Mutations in a minibinder designed against the FMN phosphatase YigB

A glycine, set in the loop just beyond an arginine-bearing helix, marked the site studied here on YigB, a HAD superfamily FMN phosphatase from Nonomuraea thailandensis. No affinities were measured; all structures and binding outcomes were computed predictions.

Target sequence: MDYGGTLSAPNTHVDPVLGQRPVDPRAIIAVRELHDLDYALALSSNNRPGQDRSLALRQAGIEDMFDAVVTSEEVGVGKPAREFYRRVIATFGVPPDQVMSVGNNLTNDVVGALQYGFGGAVLIRHDGALRTGEVLPAGAVMITHIDELADLLRRSPWPLRP

Starting 67-residue minibinder: MSERIRELIRIFRRIAFRLKRERPGAEPRQIIKRAFREFRRAVRDPSFDELEEVRERQYELLLRELR

Co-folded model of the target and the binder:
């Protein structure tokens, strides 16, 4: 699960104390729903130095619902590098085809993850539209906000059900 | 295989079979995921390479054994 534009809303202010956009209240609800459904969650973030994603999750009260936080700063490389995906998958104990990627970046969260072997991907686009020249690959679906995710998972024959 | 990896596998498997006994009808992949989560908390400072090796060695075996 990605942070920027996925857990945080676009068009929100950078919080001066956090040094990053705070977690969107709708995302807090979505994470709690997934946790209550017994999904394993990992944060998968291409962060910049000084962006403490664990602190942002803690301030939002959802840090304990994540089994892992994997950042490009910690790994030394980010999405779409294979090493980054390998580190994310290592937190789960299942093969990549049992893991779903969720995020707002088509290359990093969808195409790269599926090429690595993730079992599926969800693209978050708040305006409900692909950009010019973008194609949504097989194995991916698009939703407008992360709080749609629990209902999507209930309807889908996804390999990693609670 | 190193003695460290053997120890990690023993811990992971012990947790998996305990969870199976607690919920005999649970789907094997869910047992594996919950067992791995608990195993990560129980072990001291596992590296990503160690976690990957435990998964690679045990996933298919546990998937069959937990059915």
């Amino acid at each position: 699960m990605d942070y920027g534009g996925t857990l945080s809303a676009p068009n929100t202010h950078v919080d001066p104390v956090l040094g990053q956009r705070p977690v969107d209240p709708r995302a807090i609800i979505a994470v709690r729903e997934l946790h209550d459904l017994d999904y394993a969650l990992a944060l998968s973030s291409n962060n910049r130095p000084g962006q403490d994603r664990s602190l942002a999750l803690r301030q939002a009260g959802i840090e304990d619902m994540f089994d892992a936080v994997v950042t490009s700063e910690e790994v030394g490389v980010g999405k779409p590098a294979r090493e980054f995906y390998r580190r994310v998958i290592a937190t789960f104990g299942v093969p990549p085809d049992q893991v779903m990627s969720v995020g707002n970046n088509l290359t990093n969260d969808v195409v790269g993850a599926l090429q690595y072997g993730f079992g599926g991907a969800v693209l978050i686009r708040h305006d409900g539209a692909l950009r010019t020249g973008e194609v949504l690959p097989a194995g991916a679906v698009m939703i407008t906000h992360i709080d749609e995710l629990a209902d999507l998972l209930r309807r889908s024959p996804w390999p990693l059900r609670p | 295989m190193s003695e460290r990896i053997r120890e990690l596998i023993r811990i992971f498997r012990r947790i998996a079979f305990r969870l199976k006994r607690e919920r005999p009808g649970a789907e094997p992949r869910q047992i594996i995921k919950r067992a791995f989560r608990e195993f990560r908390r129980a072990v001291r400072d596992p590296s990503f390479d160690e976690l990957e090796e435990v998964r690679e060695r045990q996933y298919e075996l546990l998937l069959r054994e937990l059915r």

The site comprised the target helix carrying Arg86, Arg87, Ala90 and Thr91, the loop through Phe92, Gly93, Val94 and Pro95, and the loop residues Asp38 and Asp67. The binder faced it with its second and third helices. Each step mutated the parent, meaning the best design up to that point.

Step 1 introduced F12Y in the binder's first helix, where Phe12 had no steady target contact. Predicted binding was higher. Tyr12 only grazed target Gly93, so the added hydroxyl may have extended the interface a little, though so light a contact explained little. The mutation was kept.

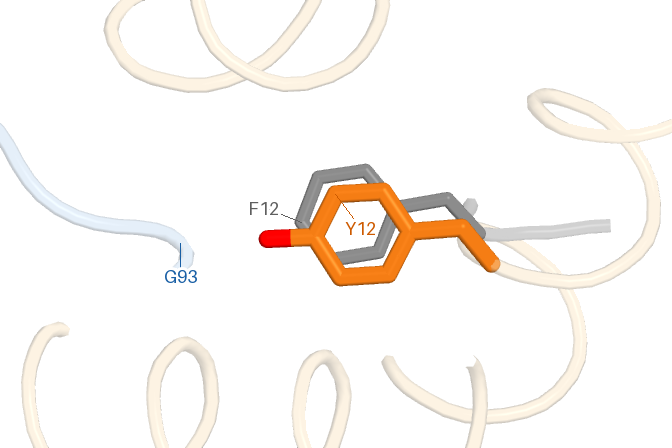
F12Y beside target Gly93, with the old side chain gray, the new one orange and target residues blue. The close-ups each come from a single predicted structure, whose polar contacts are dashed; some don't hold up in repeat predictions, and the text doesn't count them.

Step 2 made R55E/Y59I in the third helix, where Arg55 lay against target Gly93 and Val94, and Tyr59 against Val94 and Pro95. The variant was expected to fall far short of the parent. It could not be placed reliably on the target. Either charge reversal or loss of the ring could have been responsible, and both mutations were dropped.

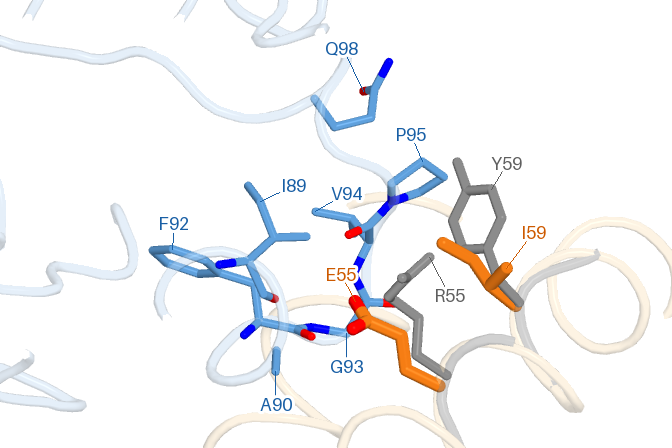
R55E/Y59I laid onto the parent's pose, near target Gly93, Val94 and Pro95.

Step 3 made F48V, replacing a third-helix ring that rested on target Arg87 and Ala90. The predicted outcome was a large gain. Val48 packed against Arg86 and Arg87, suggesting that a compact side chain fitted better beside these long residues. This variant became the parent.

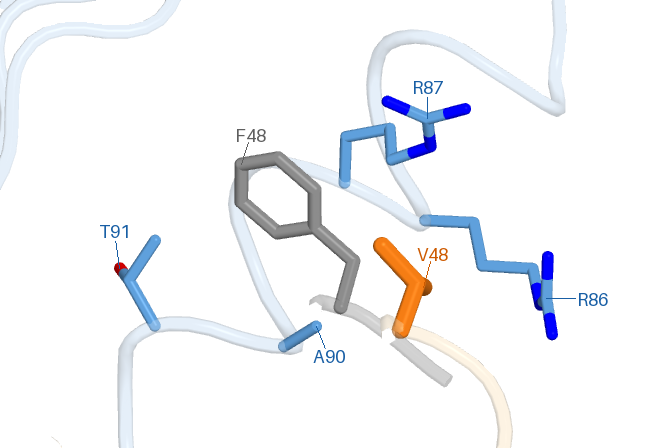
F48V with target Arg86, Arg87 and Ala90.

Step 4 made E52Y in the same helix, where Glu52 formed a salt bridge with target Arg86. It was predicted to be highly detrimental to binding. Tyr52 found no lasting contact, so the charge pair was apparently lost without compensation. Glu52 stayed.

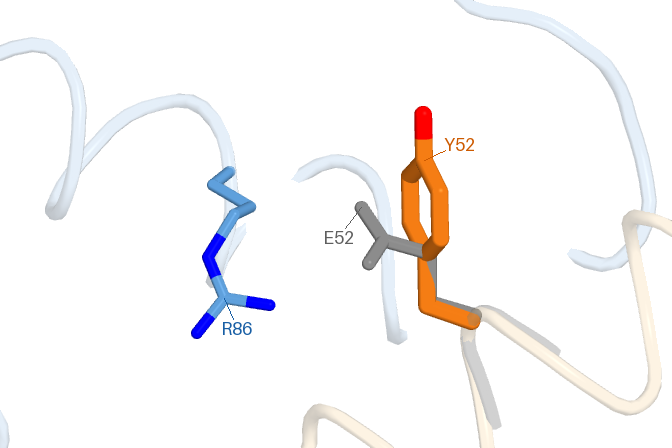
E52Y beside target Arg86.

Step 5 made R55L, replacing an arginine that now covered target Gly93, Val94 and Pro95. Computed binding was far lower. Leu55 kept Gly93 and Val94 but missed Pro95, while binder Gln30 gained packing and a backbone hydrogen bond with target Asp38. Hydrophobic contact alone seemed a poor substitute for arginine's reach and charge, and the parent stood.

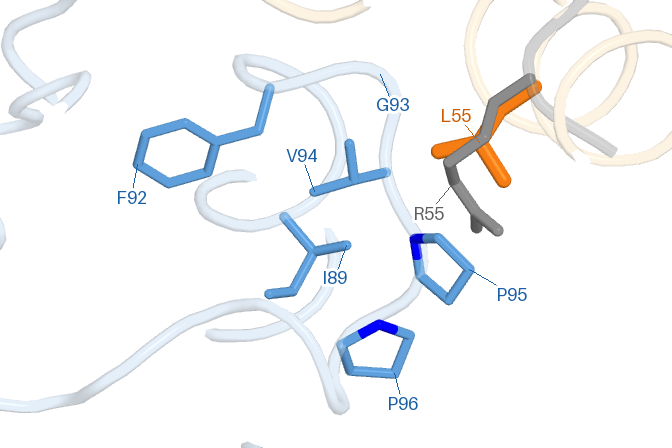
R55L with target Gly93, Val94 and Pro95.

Step 6 made R55D at the same contact with the Gly93 loop. This variant was expected to bind much more weakly than the parent, and no dependable bound arrangement emerged. The carboxyl end of a helix, with its exposed carbonyl oxygens, generally favors positive charge, so the nearby target helix may have repelled aspartate. The mutation was discarded.

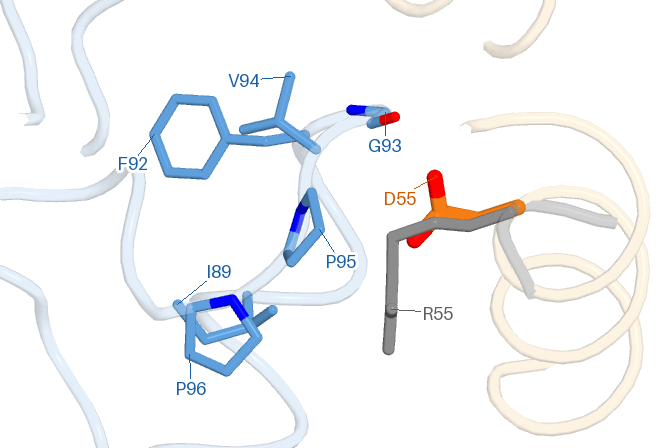
R55D laid onto the parent's pose, near target Gly93, Val94 and Pro95.

Step 7 tested R55E alone, again replacing the arginine over that loop. The modelled result was a large loss, with the binder's placement uncertain. A longer acid thus offered no rescue, and this mutation could by itself have accounted for step 2. Arg55 stayed.

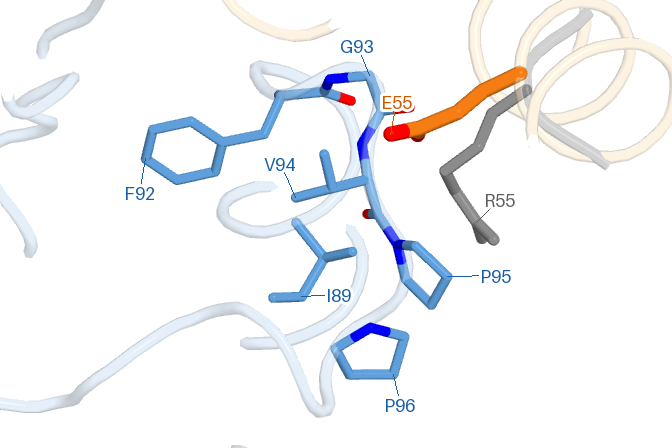
R55E laid onto the parent's pose, near target Gly93, Val94 and Pro95.

Step 8 made R34H/F36W in the second helix. Arg34 had formed a salt bridge with target Asp38, and Phe36 had packed against target Thr91, Phe92 and Gly93. The pair was predicted to benefit binding. His34 hydrogen-bonded to Asp38, while Trp36 retained Phe92 and Gly93 and added hydrogen bonding to the backbone of Ala90 and Thr91. Binder Lys33 gained packing, a salt bridge and a backbone hydrogen bond with Asp38, and binder Arg40 lost its bond to the Thr91 backbone. The indole NH, absent from phenylalanine, plausibly suited the helix-end carbonyls, but neither mutation could be credited alone. Both were carried forward.

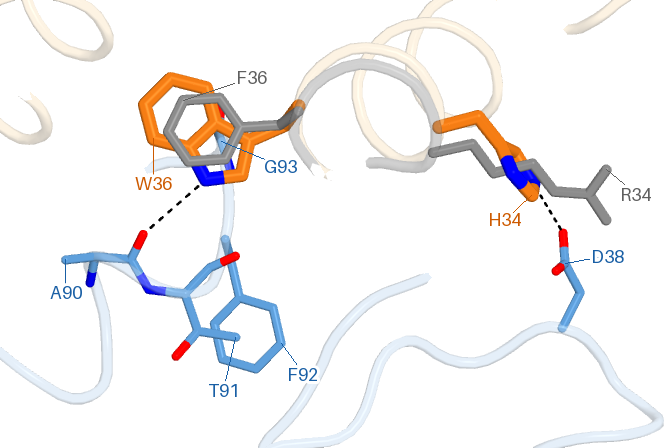
R34H/F36W with target Asp38, Ala90, Thr91, Phe92 and Gly93.

Step 9 made K33Q, replacing the lysine that engaged target Asp38 and leaned on target Ala40. Predicted binding held steady. Gln33 lost the salt bridge but kept the backbone bond and the Ala40 contact, adding packing and a hydrogen bond with target Arg161; binder His34 also settled against Asp38. These gains may have offset the lost charge pair. The parent was retained.

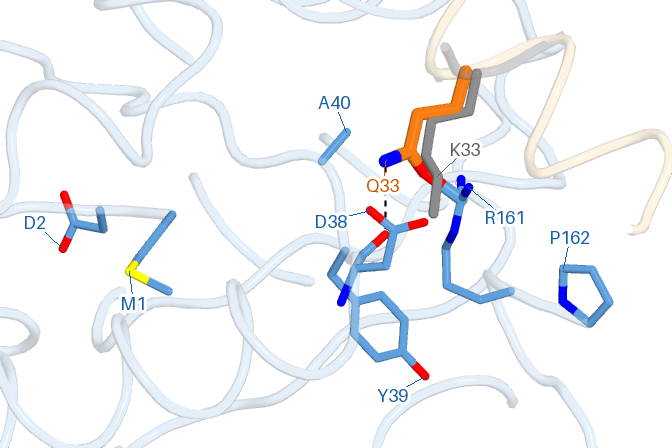
K33Q with target Asp38, Ala40 and Arg161.

Step 10 made the reversion V48F, where valine touched target Arg86 and Arg87. The variant was expected to fall short of the parent. Phe48 returned to Arg87 and Ala90 and gave up Arg86, supporting the inference that a smaller residue fitted better. Val48 stayed.

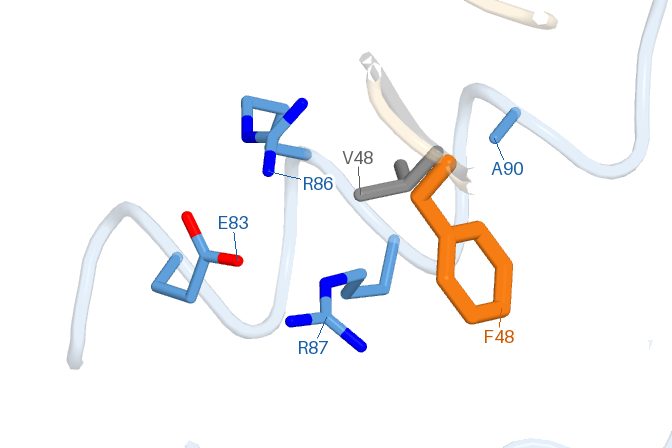
V48F with target Arg86, Arg87 and Ala90.

Step 11 made E52Q/R55I, altering both the salt bridge to target Arg86 and the packing along the Gly93 loop. The computed outcome was a loss. Gln52 hydrogen-bonded to Arg86, and Ile55 preserved contact with Gly93, Val94 and Pro95. Binder Arg40 exchanged its backbone bond to target Asp67 for one to Ala90 and left Thr91. With the loop still covered, the missing charges were a likely cause, though their shares were unresolved. Neither mutation was kept.

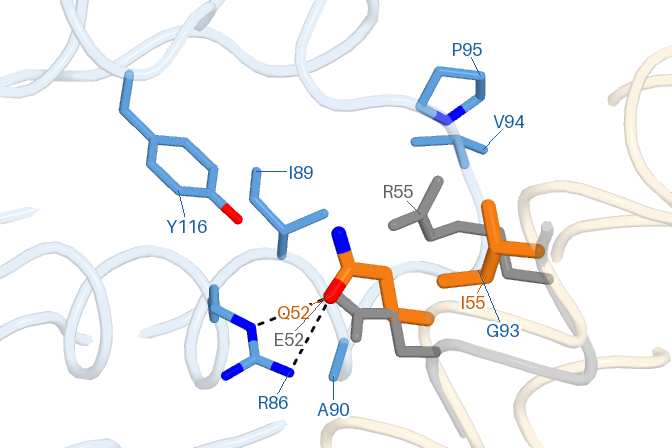
E52Q/R55I with target Arg86, Gly93, Val94 and Pro95.

Step 12 made R40Y/R55K. Binder Arg40 had bonded to the target Asp67 backbone and touched Thr91, while Arg55 covered the Gly93 loop. The combination was predicted to be detrimental. Tyr40 kept only Thr91. Lys55 missed Pro95 but held Gly93 and Val94 and hydrogen-bonded to the backbone of Ile89, Phe92 and Val94, consistent with a pocket receptive to positive charge. Binder Arg41 gained a salt bridge to Asp67. The lost Asp67 backbone bond or Pro95 contact may have outweighed these additions, and the pair was dropped.

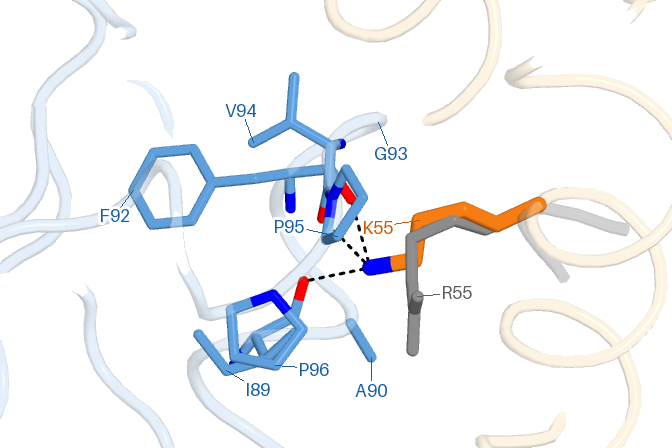
R55K with target Ile89, Phe92, Gly93, Val94 and Pro95.

Step 13 repeated E52Y on the parent now carrying His34 and Trp36, where Glu52 both packed and paired with target Arg86. Modelled binding was lower. This time Tyr52 lay against Arg86, Ile89 and Ala90, with hydrogen bonds to the Arg86 backbone and target Tyr116. Even these contacts apparently could not replace the salt bridge, so Glu52 remained.

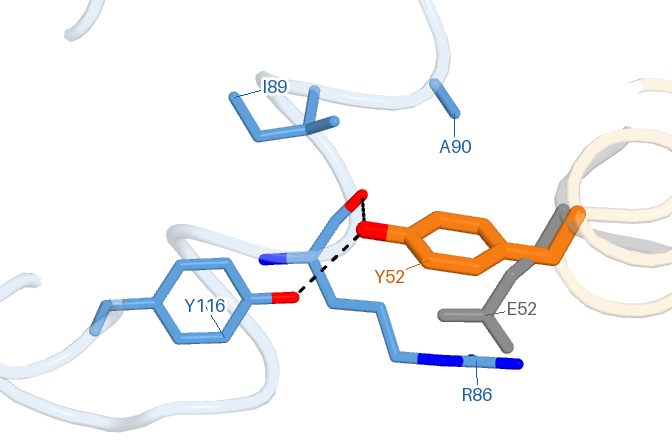
E52Y with target Arg86, Ile89, Ala90 and Tyr116.

Step 14 made E52R at the same salt bridge. The variant was expected to trail the parent by a wide margin. Arg52 brought positive charge close to target Arg86, probably turning attraction into repulsion. It was discarded.

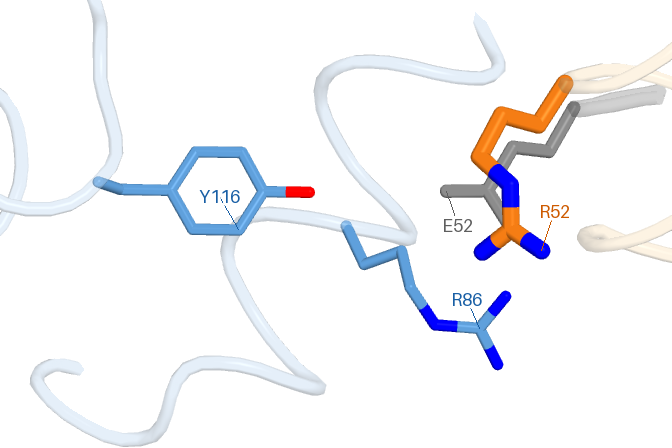
E52R with target Arg86 and Tyr116.

Step 15 made Y59G, removing the ring that lay on target Val94 and Pro95. The predicted outcome was a large loss. Gly59 made no stable contact, which presumably left this hydrophobic patch uncovered, and glycine may also have loosened the binder's helix. Tyr59 stayed.

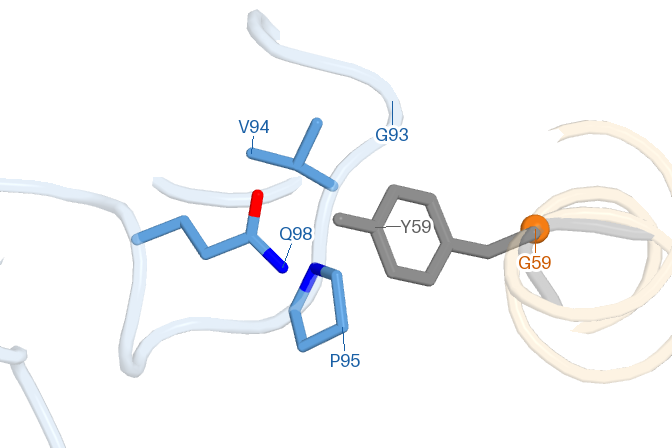
Y59G near target Val94 and Pro95.

Step 16 made H34Y, where histidine hydrogen-bonded to target Asp38. It was predicted to be neutral for binding. Tyr34 also bonded to Asp38, as did binder Gln30, while binder Lys33 stopped packing against it. Either ring seemed an adequate donor, and the parent was retained.

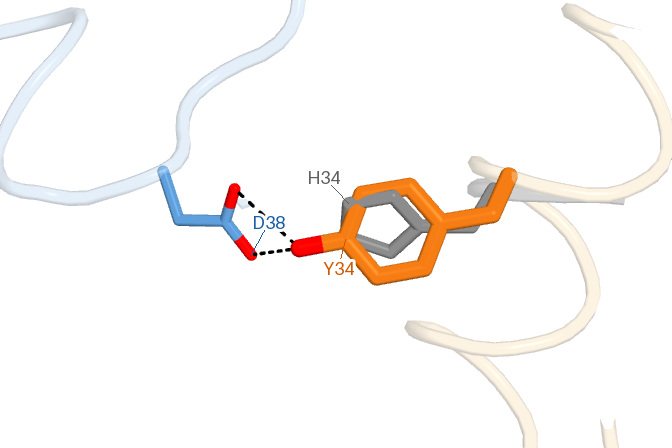
H34Y beside target Asp38.

The best design overall was that of step 8, carrying F12Y/R34H/F36W/F48V. It was predicted to bind far better than the starting design, with a confidently modelled interface.

Final sequence: MSERIRELIRIYRRIAFRLKRERPGAEPRQIIKHAWREFRRAVRDPSVDELEEVRERQYELLLRELR

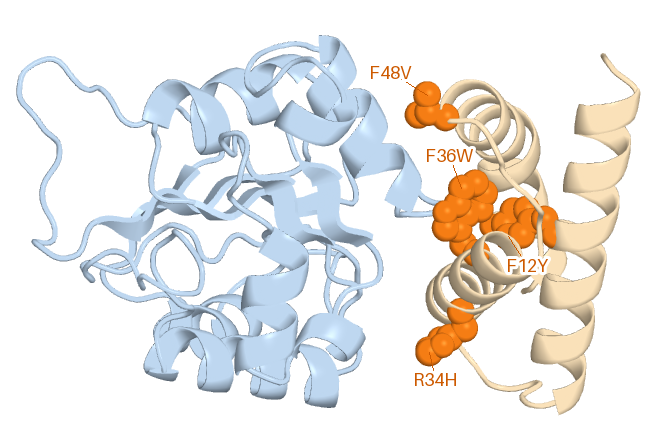
The final complex, with the target pale blue, the binder pale orange and side chains differing from the start as orange spheres.

The predictions favored a binder that met target Arg86 with negative charge, from Glu52 alongside Asp49, and placed a compact valine at position 48. Along the target's Gly93 loop, they favored arginine at binder position 55 and tyrosine at 59, with Tyr12 at the edge. Trp36 at the target's helix end was favored together with His34. Near target Asp38, hydrogen-bond donors were fairly interchangeable: lysine or glutamine at 33, and histidine or tyrosine at 34. Binder Arg37 and Arg40 engaged target Asp67 in the final model, although neither was tested alone. The choices to avoid, by these predictions, were acids or leucine at 55, arginine or tyrosine at 52, phenylalanine at 48 and glycine at 59.